The target was the 2-amino-4-hydroxy-6-hydroxymethyldihydropteridine pyrophosphokinase of Rickettsiales.

Target sequence: MKYIIGIGTNLGNKIENINQALNYIKDKVDIIRISSIYKSKALLKPNSPKNWDTPYFNLAILIIYNNTPLTLLKLLQSIESNMGKSRGHLTWSPRIIDLDILIAENFTYQDSKLHIPHPEFLNRDFALIPATEIAPDITYKKTSQTLISISNKFKNSKLELVKSR

Starting minibinder sequence: MEVTISGLDKEELKELKKYQKYLRKKKGVKLILDPKSSPDTFVDEEFIAYFFEQELGIPFRFKKLLR

Co-folded model of the target and the binder:
Amino acid sequence: MKYIIGIGTNLGNKIENINQALNYIKDKVDIIRISSIYKSKALLKPNSPKNWDTPYFNLAILIIYNNTPLTLLKLLQSIESNMGKSRGHLTWSPRIIDLDILIAENFTYQDSKLHIPHPEFLNRDFALIPATEIAPDITYKKTSQTLISISNKFKNSKLELVKSR
Amino acid sequence: MEVTISGLDKEELKELKKYQKYLRKKKGVKLILDPKSSPDTFVDEEFIAYFFEQELGIPFRFKKLLR
């Protein structure tokens, strides 16, 4: 089954955090595509230190995973915990990485623990734009609208390209 | 639990429709089934078989997977 996973980081060495997360993920699943890395200007705070309190870096990856959706959720949560555990020097910074299941190809799933597609997927340019880059033809639920078609609502997005794929 | 499977051909729809009422009544699962929206759209048939067995407790395989 094909999934799009959103990756975000807003603390520490952001490129290093992304690379470490990708290494954990590729050990367990097949990564088919990796999007460009983007930053959101909305993450800049006026009182933040210039050298490390920067906006979010976001990307998406296309993976193949053949176990259940809940086991995928648990795998991603384990990676987040291990990366937070490995950096557990900050009491108010529980995580340096966010891993989200954004959408699955031809499959939706929801229960008390997990919603696929992610409820905010279409509302977040930092999720939809990178996802559209790597899988433009995936349709959203049963609407027959492709990600590329839906992404037109963000054609004026202020996302900045950090690193091309 | 609510599950949508799309990209089904005519025979796959027929095979899965048999389970909709049972899953709703006995398992509390709302199964939604949609046909192909384009000729290039395909369901992951092995994943669906695995998902039914592991998550729904139903041994299921599409007839095209049985040889």
């Amino acid at each position: 089954m094909k999934y799009i996973i959103g990756i975000g980081t807003n603390l520490g060495n952001k490129i290093e955090n992304i690379n470490q997360a990708l290494n954990y993920i590729k050990d367990k699943v097949d990564i088919i595509r990796i999007s460009s890395i983007y930053k959101s200007k909305a993450l800049l705070k006026p009182n933040s230190p210039k050298n490390w309190d920067t906006p979010y870096f976001n990307l998406a990856i296309l993976i193949i995973y053949n176990n259940t959706p809940l086991t995928l959720l648990k795998l991603l949560q384990s990676i987040e915990s291990n990366m937070g555990k490995s950096r557990g020097h900050l009491t108010w910074s529980p995580r340096i990485i966010d891993l989200d299941i954004l959408i699955a190809e031809n499959f939706t799933y929801q229960d008390s623990k997990l919603h696929i597609p992610h409820p905010e997927f279409l509302n977040r340019d930092f999720a939809l734009i990178p996802a559209t880059e790597i899988a433009p033809d995936i349709t959203y639920k049963k609407t027959s609208q492709t990600l590329i078609s839906i992404s037109n609502k963000f054609k004026n997005s202020k996302l900045e390209l950090v690193k091309s794929r | 639990m609510e599950v949508t499977i799309s990209g089904l051909d005519k025979e796959e729809l027929k095979e899965l429709k048999k389970y909709q009422k049972y899953l709703r009544k006995k398992k509390g699962v709302k199964l939604i089934l949609d046909p192909k929206s384009s000729p290039d759209t395909f369901v992951d048939e092995e994943f669906i078989a695995y998902f039914f067995e592991q998550e729904l407790g139903i041994p299921f395989r599409f007839k095209k997977l049985l040889r």

All structures and outcomes described here come from computational prediction, and no affinity was measured.

The first step substituted F to Y at position 51, in the binder's second helix. Compared with the starting design, the variant was predicted to bind far more weakly. F51 had rested against target P69, F107 and Y109, whereas the tyrosine variant could not be placed reliably on the target. Tyrosine differs only by a hydroxyl, which may have been costly to bury among these largely nonpolar rings. The starting design was retained.

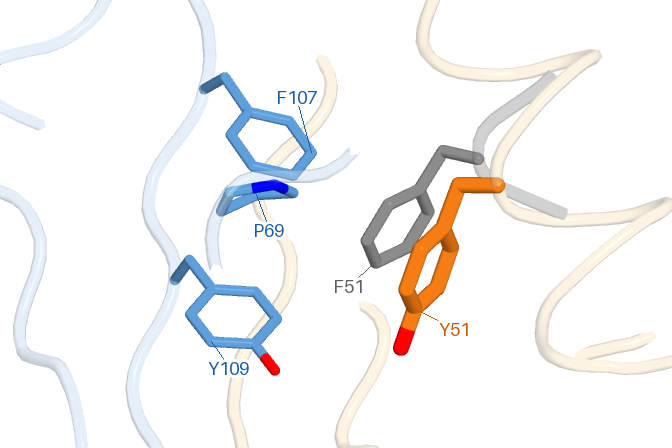
F to Y at position 51, laid onto the earlier pose, with the old side chain in gray, the new one in orange and target P69, F107 and Y109 in blue. Here and below, any dashes link polar atoms that lie close in one sampled model; the text goes by what most predictions agree on, which may be fewer bonds.

After the next substitution, K to E at position 26 in the first helix, the predicted affinity was higher. Neither residue made a steady contact with the target, so the contacts did not explain the gain, although reversing the charge could have altered the binder's own stability or its long-range electrostatics. This variant became the current lead.

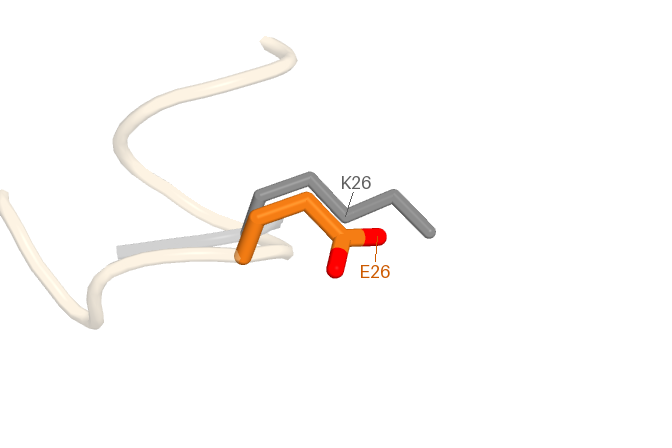
K to E at position 26, with no target residue near enough to be drawn.

Combining D to E at position 34, in the second strand, with Y to N at position 50, in the second helix, was about neutral for predicted binding. E34 lay against target K142 as D34 had. Y50 had hydrogen-bonded to target N67 and touched both N67 and T68, while the shorter N50 bonded to the backbone of target N66 instead. Binder Q54 meanwhile gained a hydrogen bond to N67 and a contact with T68, perhaps compensating for the tyrosine. Neither substitution was carried forward.

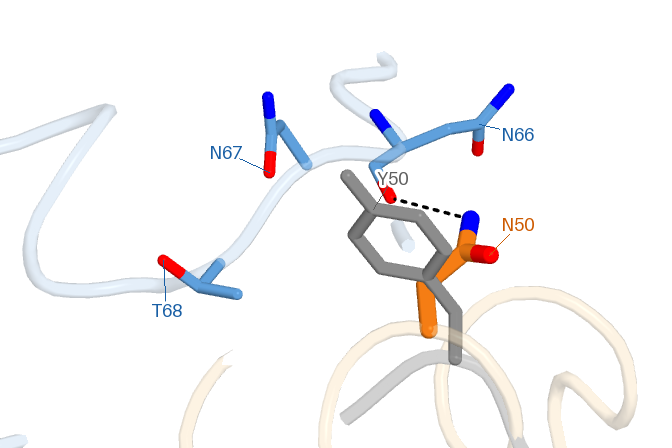
Y to N at position 50, beside target N66, N67 and T68.

The next step paired M to L at position 1, in the first strand, with D to A at position 44, in a loop, and it lowered the predicted affinity sharply. The binder's M1 had leaned on target Y109, while D44 had touched the target's own M1 and hydrogen-bonded to its backbone. No dependable complex was obtained for the variant. Alanine cannot form that side-chain bond, and leucine has less reach than methionine, but the loss could not be assigned to either alone. Both were discarded.

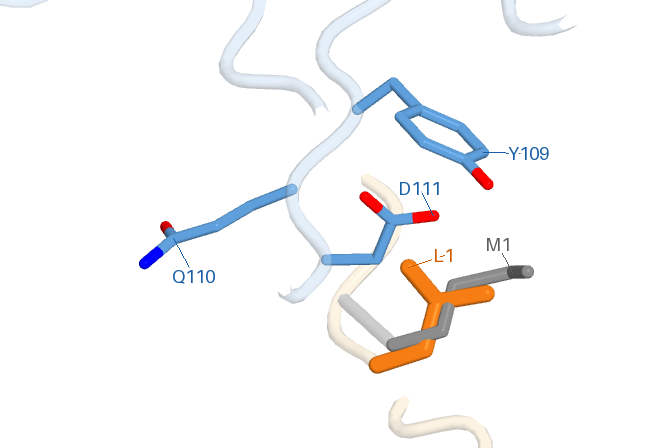
M to L at position 1, laid onto the earlier pose near target Y109, Q110 and D111.

A variant with V to L at position 3 was then built from the current lead, and it was predicted to be much the weaker binder. V3, in the first strand, had fitted against target F107 and Y109; with leucine, the binding arrangement became uncertain. Valine is compact and its β-branched shape suits strands, so a longer side chain may have crowded the rings or unsettled the strand. Valine was kept.

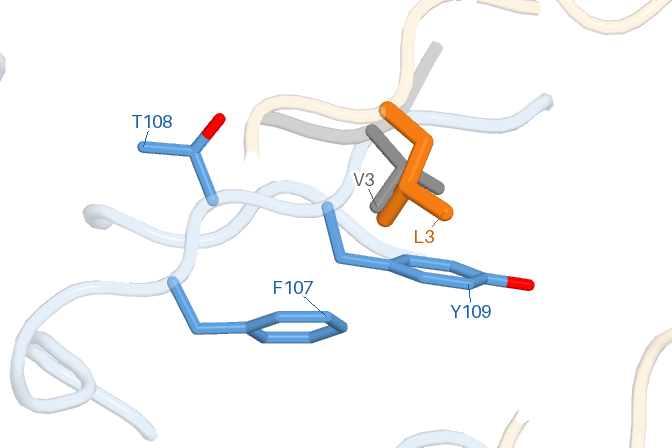
V to L at position 3, superimposed on the earlier pose beside target F107, T108 and Y109.

Substituting F to L at position 47, in the second helix, was expected to make the binder far looser than the current lead. F47 had bridged target M1, P69 and F107, and the leucine variant had no well-defined placement. Leucine is also hydrophobic, but it probably could not fill the space occupied by a flat ring. The lead was unchanged.

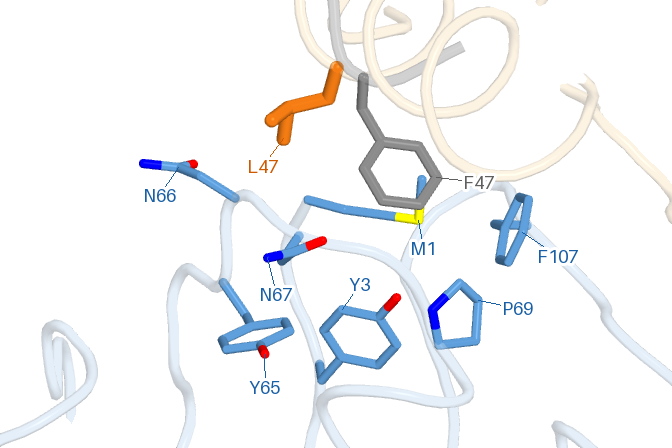
F to L at position 47, among target residues including M1, P69 and F107.

With M to F at position 1, the variant was predicted to bind much more weakly than the current lead. The methionine had lain along target Y109, and with phenylalanine no convincing complex emerged. Since leucine had also been part of an unfavorable variant, this site may prefer a flexible, unbranched chain to other hydrophobic shapes. Methionine remained.

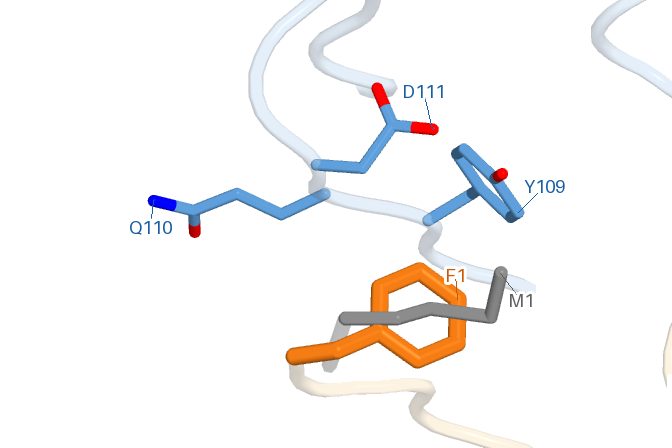
M to F at position 1, overlaid on the earlier pose near target Y109, Q110 and D111.

Following Y to H at position 50, the computed affinity rose. Histidine preserved the hydrogen bond and packing with target N67 but gave up the contact with T68, which binder Q54 took over. A smaller polar ring may have suited this polar stretch of the target while still reaching N67. The Q54 contact was unlikely to be the whole explanation, because it had also appeared in the N50 variant without a net gain. The H50 design became the current lead.

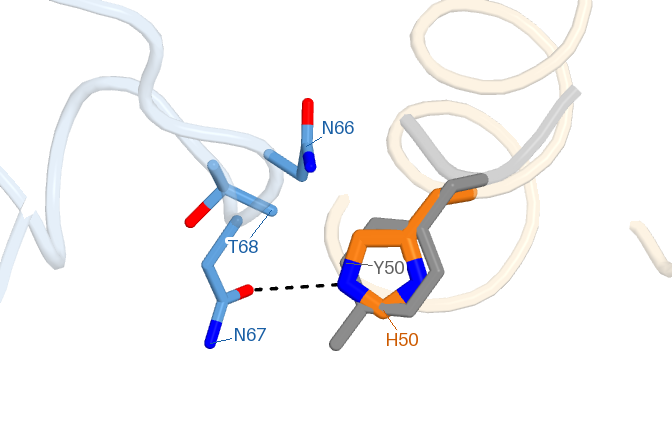
Y to H at position 50, next to target N66, N67 and T68.

The substitution of E to S at position 2, in the first strand, severely hurt predicted binding. The backbone hydrogen bond with target Q110 persisted, and binder S6 even gained a hydrogen bond to target N106, so the contacts offered no clear cause. Glutamate may have contributed through its charge or by stabilizing the strand, and it was retained.

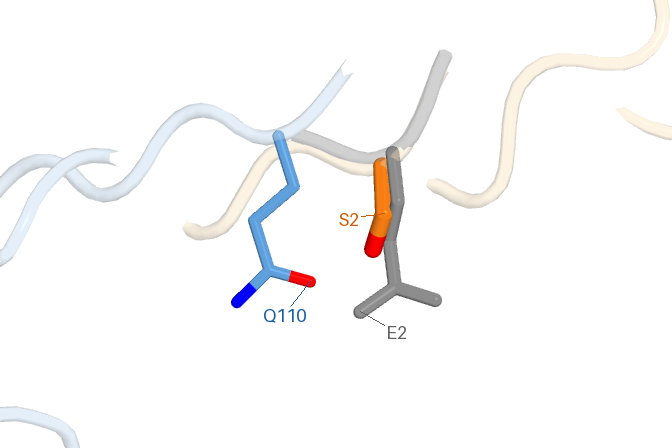
E to S at position 2, beside target Q110.

Changing F to M at position 42, in a binder loop, left the predicted affinity essentially unchanged. Both residues hydrogen-bonded to target N106 through their backbone, which suggested that the aromatic ring contributed little to the interface. The substitution was not adopted.

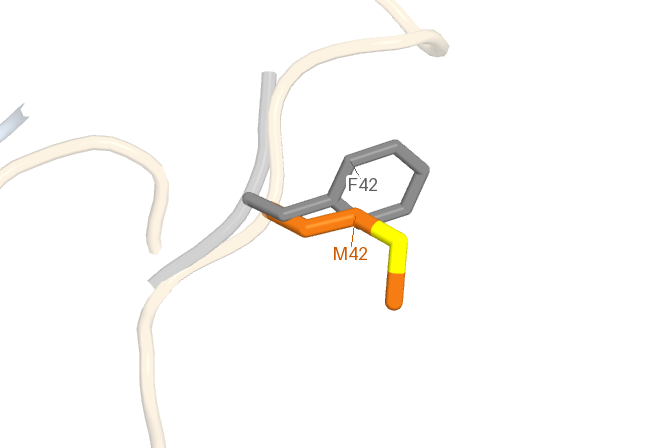
F to M at position 42, with no target residue close enough to appear.

The next variant combined T to E at position 41 with F to A at position 42, and it was predicted to be a stronger binder than the current lead. T41 had only grazed target N106, whereas the longer, negatively charged E41 settled against it and formed a salt bridge with target K141. A42 maintained the backbone bond to N106, and binder S6 also came into contact with K141. The salt bridge was a plausible source of the gain, although neither substitution was tested alone. Both entered the current lead.

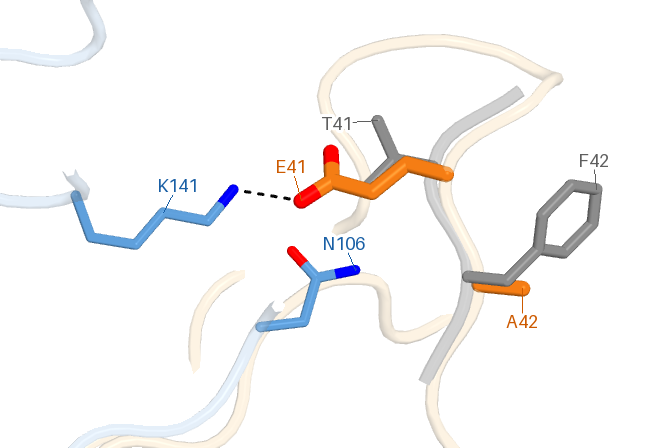
T to E at position 41 and F to A at position 42, with target N106 and K141.

Together, I to V at position 5, in the first strand, and F to M at position 47 made the binder much looser in the prediction. V5 still touched target F107, as I5 had. M47 kept contact with target M1 and F107 but no longer reached P69, and binder F51 gained a contact with target T68. Both substitutions removed hydrophobic bulk around F107, and although the earlier leucine result cast suspicion on position 47, their effects could not be separated. Neither was kept.

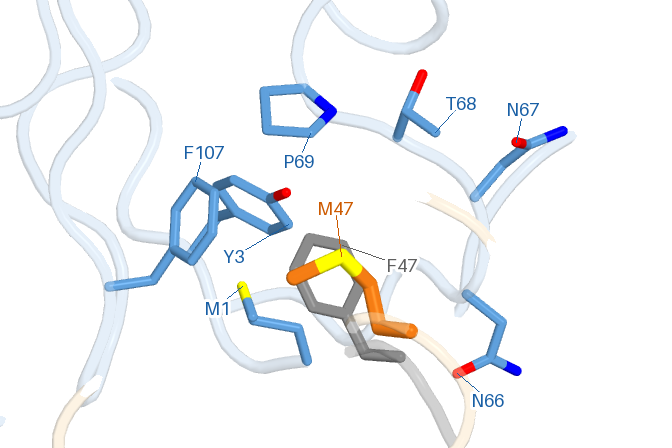
F to M at position 47, surrounded by target residues including M1, P69 and F107.

When F to Y at position 51 was tried on the current lead, the variant was predicted to bind far more weakly. This time the ring could be placed, and it touched target P69, F107 and Y109 just as phenylalanine had. The hydroxyl found no hydrogen-bonding partner on the target, consistent with a penalty for removing a polar group from water without compensation. F51 was retained.

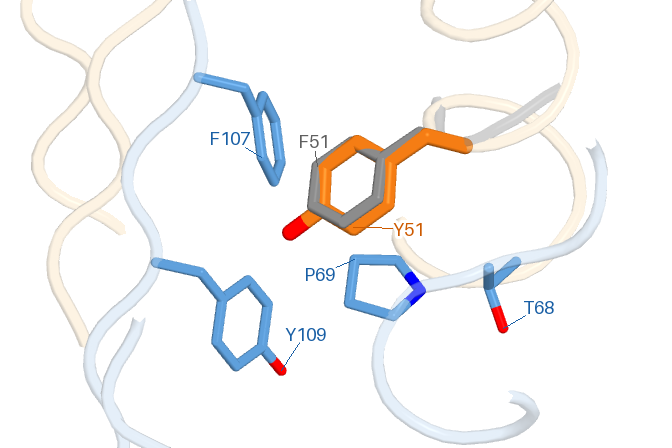
F to Y at position 51, with target T68, P69, F107 and Y109.

After A to I at position 42, the modelled affinity was lower. The backbone bond to target N106 survived, but binder V3 lost its contact with target Y109. Size alone seemed an unlikely cause, since phenylalanine and methionine had performed alike here in an earlier lead. The β-branch of isoleucine may instead have constrained the loop and shifted the binder. Alanine stayed.

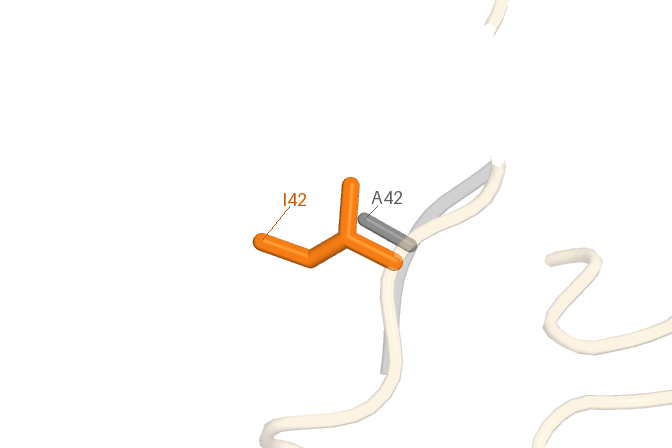
A to I at position 42, with no target residue within drawing distance.

Substituting F to W at position 47 hurt predicted binding, though less than leucine had. Tryptophan kept the contacts with target M1, P69 and F107, reached N66 and hydrogen-bonded to the backbone of N67. Elsewhere, however, binder A42 lost its bond to target N106, D44 its packing against target M1, and I48 its contact with target F107. The larger ring apparently won local contacts by displacing the rest of the interface, and it was not carried forward.

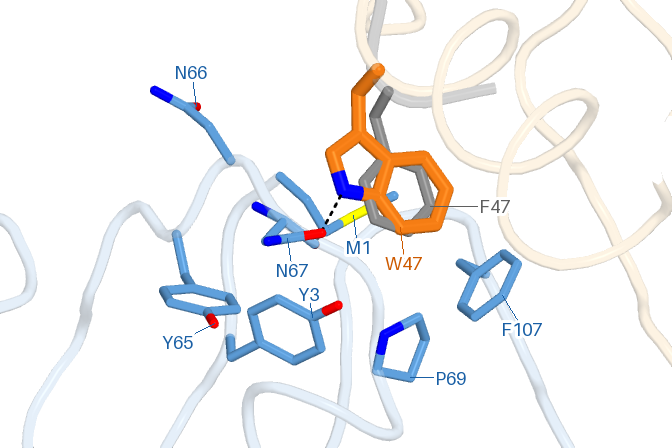
F to W at position 47, among target M1, Y3, Y65, N66, N67, P69 and F107.

The substitution of V to M at position 3 reduced the predicted affinity. Methionine still touched target F107 but lost the contact that valine had made with Y109. The decline was milder than with leucine, perhaps because a flexible chain adapts more easily, yet both results pointed to a site suited to a short, branched residue. The lead was unchanged.

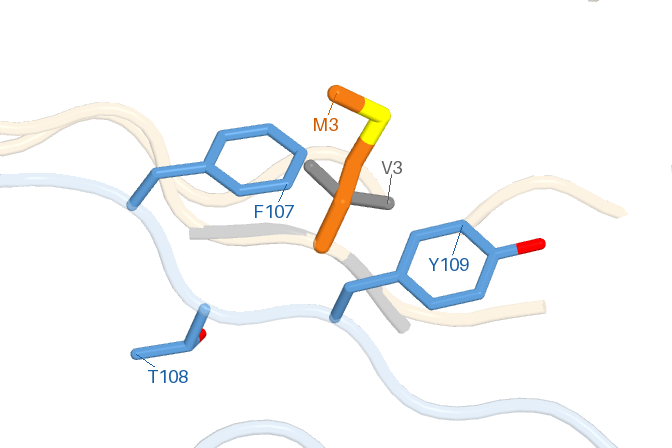
V to M at position 3, beside target F107, T108 and Y109.

A variant carrying E to L at position 41 and F to Y at position 51 was predicted to be a far weaker binder than the current lead, and its position on the target could not be established. Leucine could not reproduce the salt bridge from E41 to target K141, and tyrosine again added a hydroxyl to the ring that had lain against target P69, F107 and Y109. Because Y51 alone had already caused large losses, this step said little about position 41. Both substitutions were dropped.

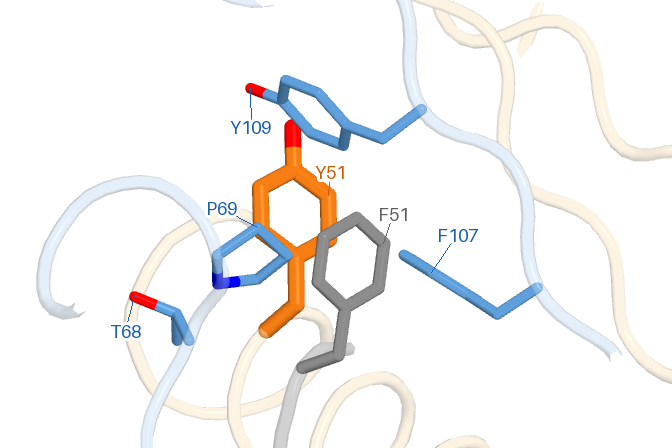
F to Y at position 51, laid onto the earlier pose beside target T68, P69, F107 and Y109.

The best design overall therefore carried K to E at position 26, T to E at position 41, F to A at position 42 and Y to H at position 50. It was predicted to bind far better than the starting design, with a confidently modelled interface.

Final sequence: MEVTISGLDKEELKELKKYQKYLRKEKGVKLILDPKSSPDEAVDEEFIAHFFEQELGIPFRFKKLLR

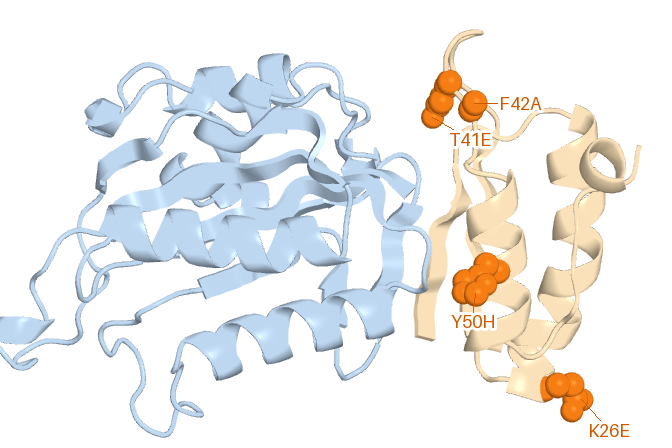
The final complex, with the target in pale blue, the binder in pale orange and the side chains that differ from the start as orange spheres.

Taken together, the predictions favored a binder whose first strand paired with the target's, through backbone hydrogen bonds from binder E2, T4 and S6 to target Q110, T108 and N106. Beside this pairing, binder M1, V3, I5, F47, I48 and F51 covered the hydrophobic surface formed by target P69, F107 and Y109. Shape appeared to matter closely here, with flexible methionine preferred at position 1, compact valine at position 3 and phenylalanine at positions 47 and 51.

Around that core, the predictions favored polar side chains: histidine at position 50 against target N67, and glutamate at position 41 near target K141, accompanied by alanine at position 42, whose backbone bonded to target N106. Binder D44 held the backbone of target M1, and Q54 and E55 met target T68, though their individual importance was not isolated. Glutamate was also preferred at positions 2 and 26, for reasons the contacts did not reveal. The changes to avoid, according to the predictions, were a hydroxyl on the ring at position 51, a smaller or larger side chain at position 47, a longer one at position 3, phenylalanine at position 1, serine at position 2 and isoleucine at position 42.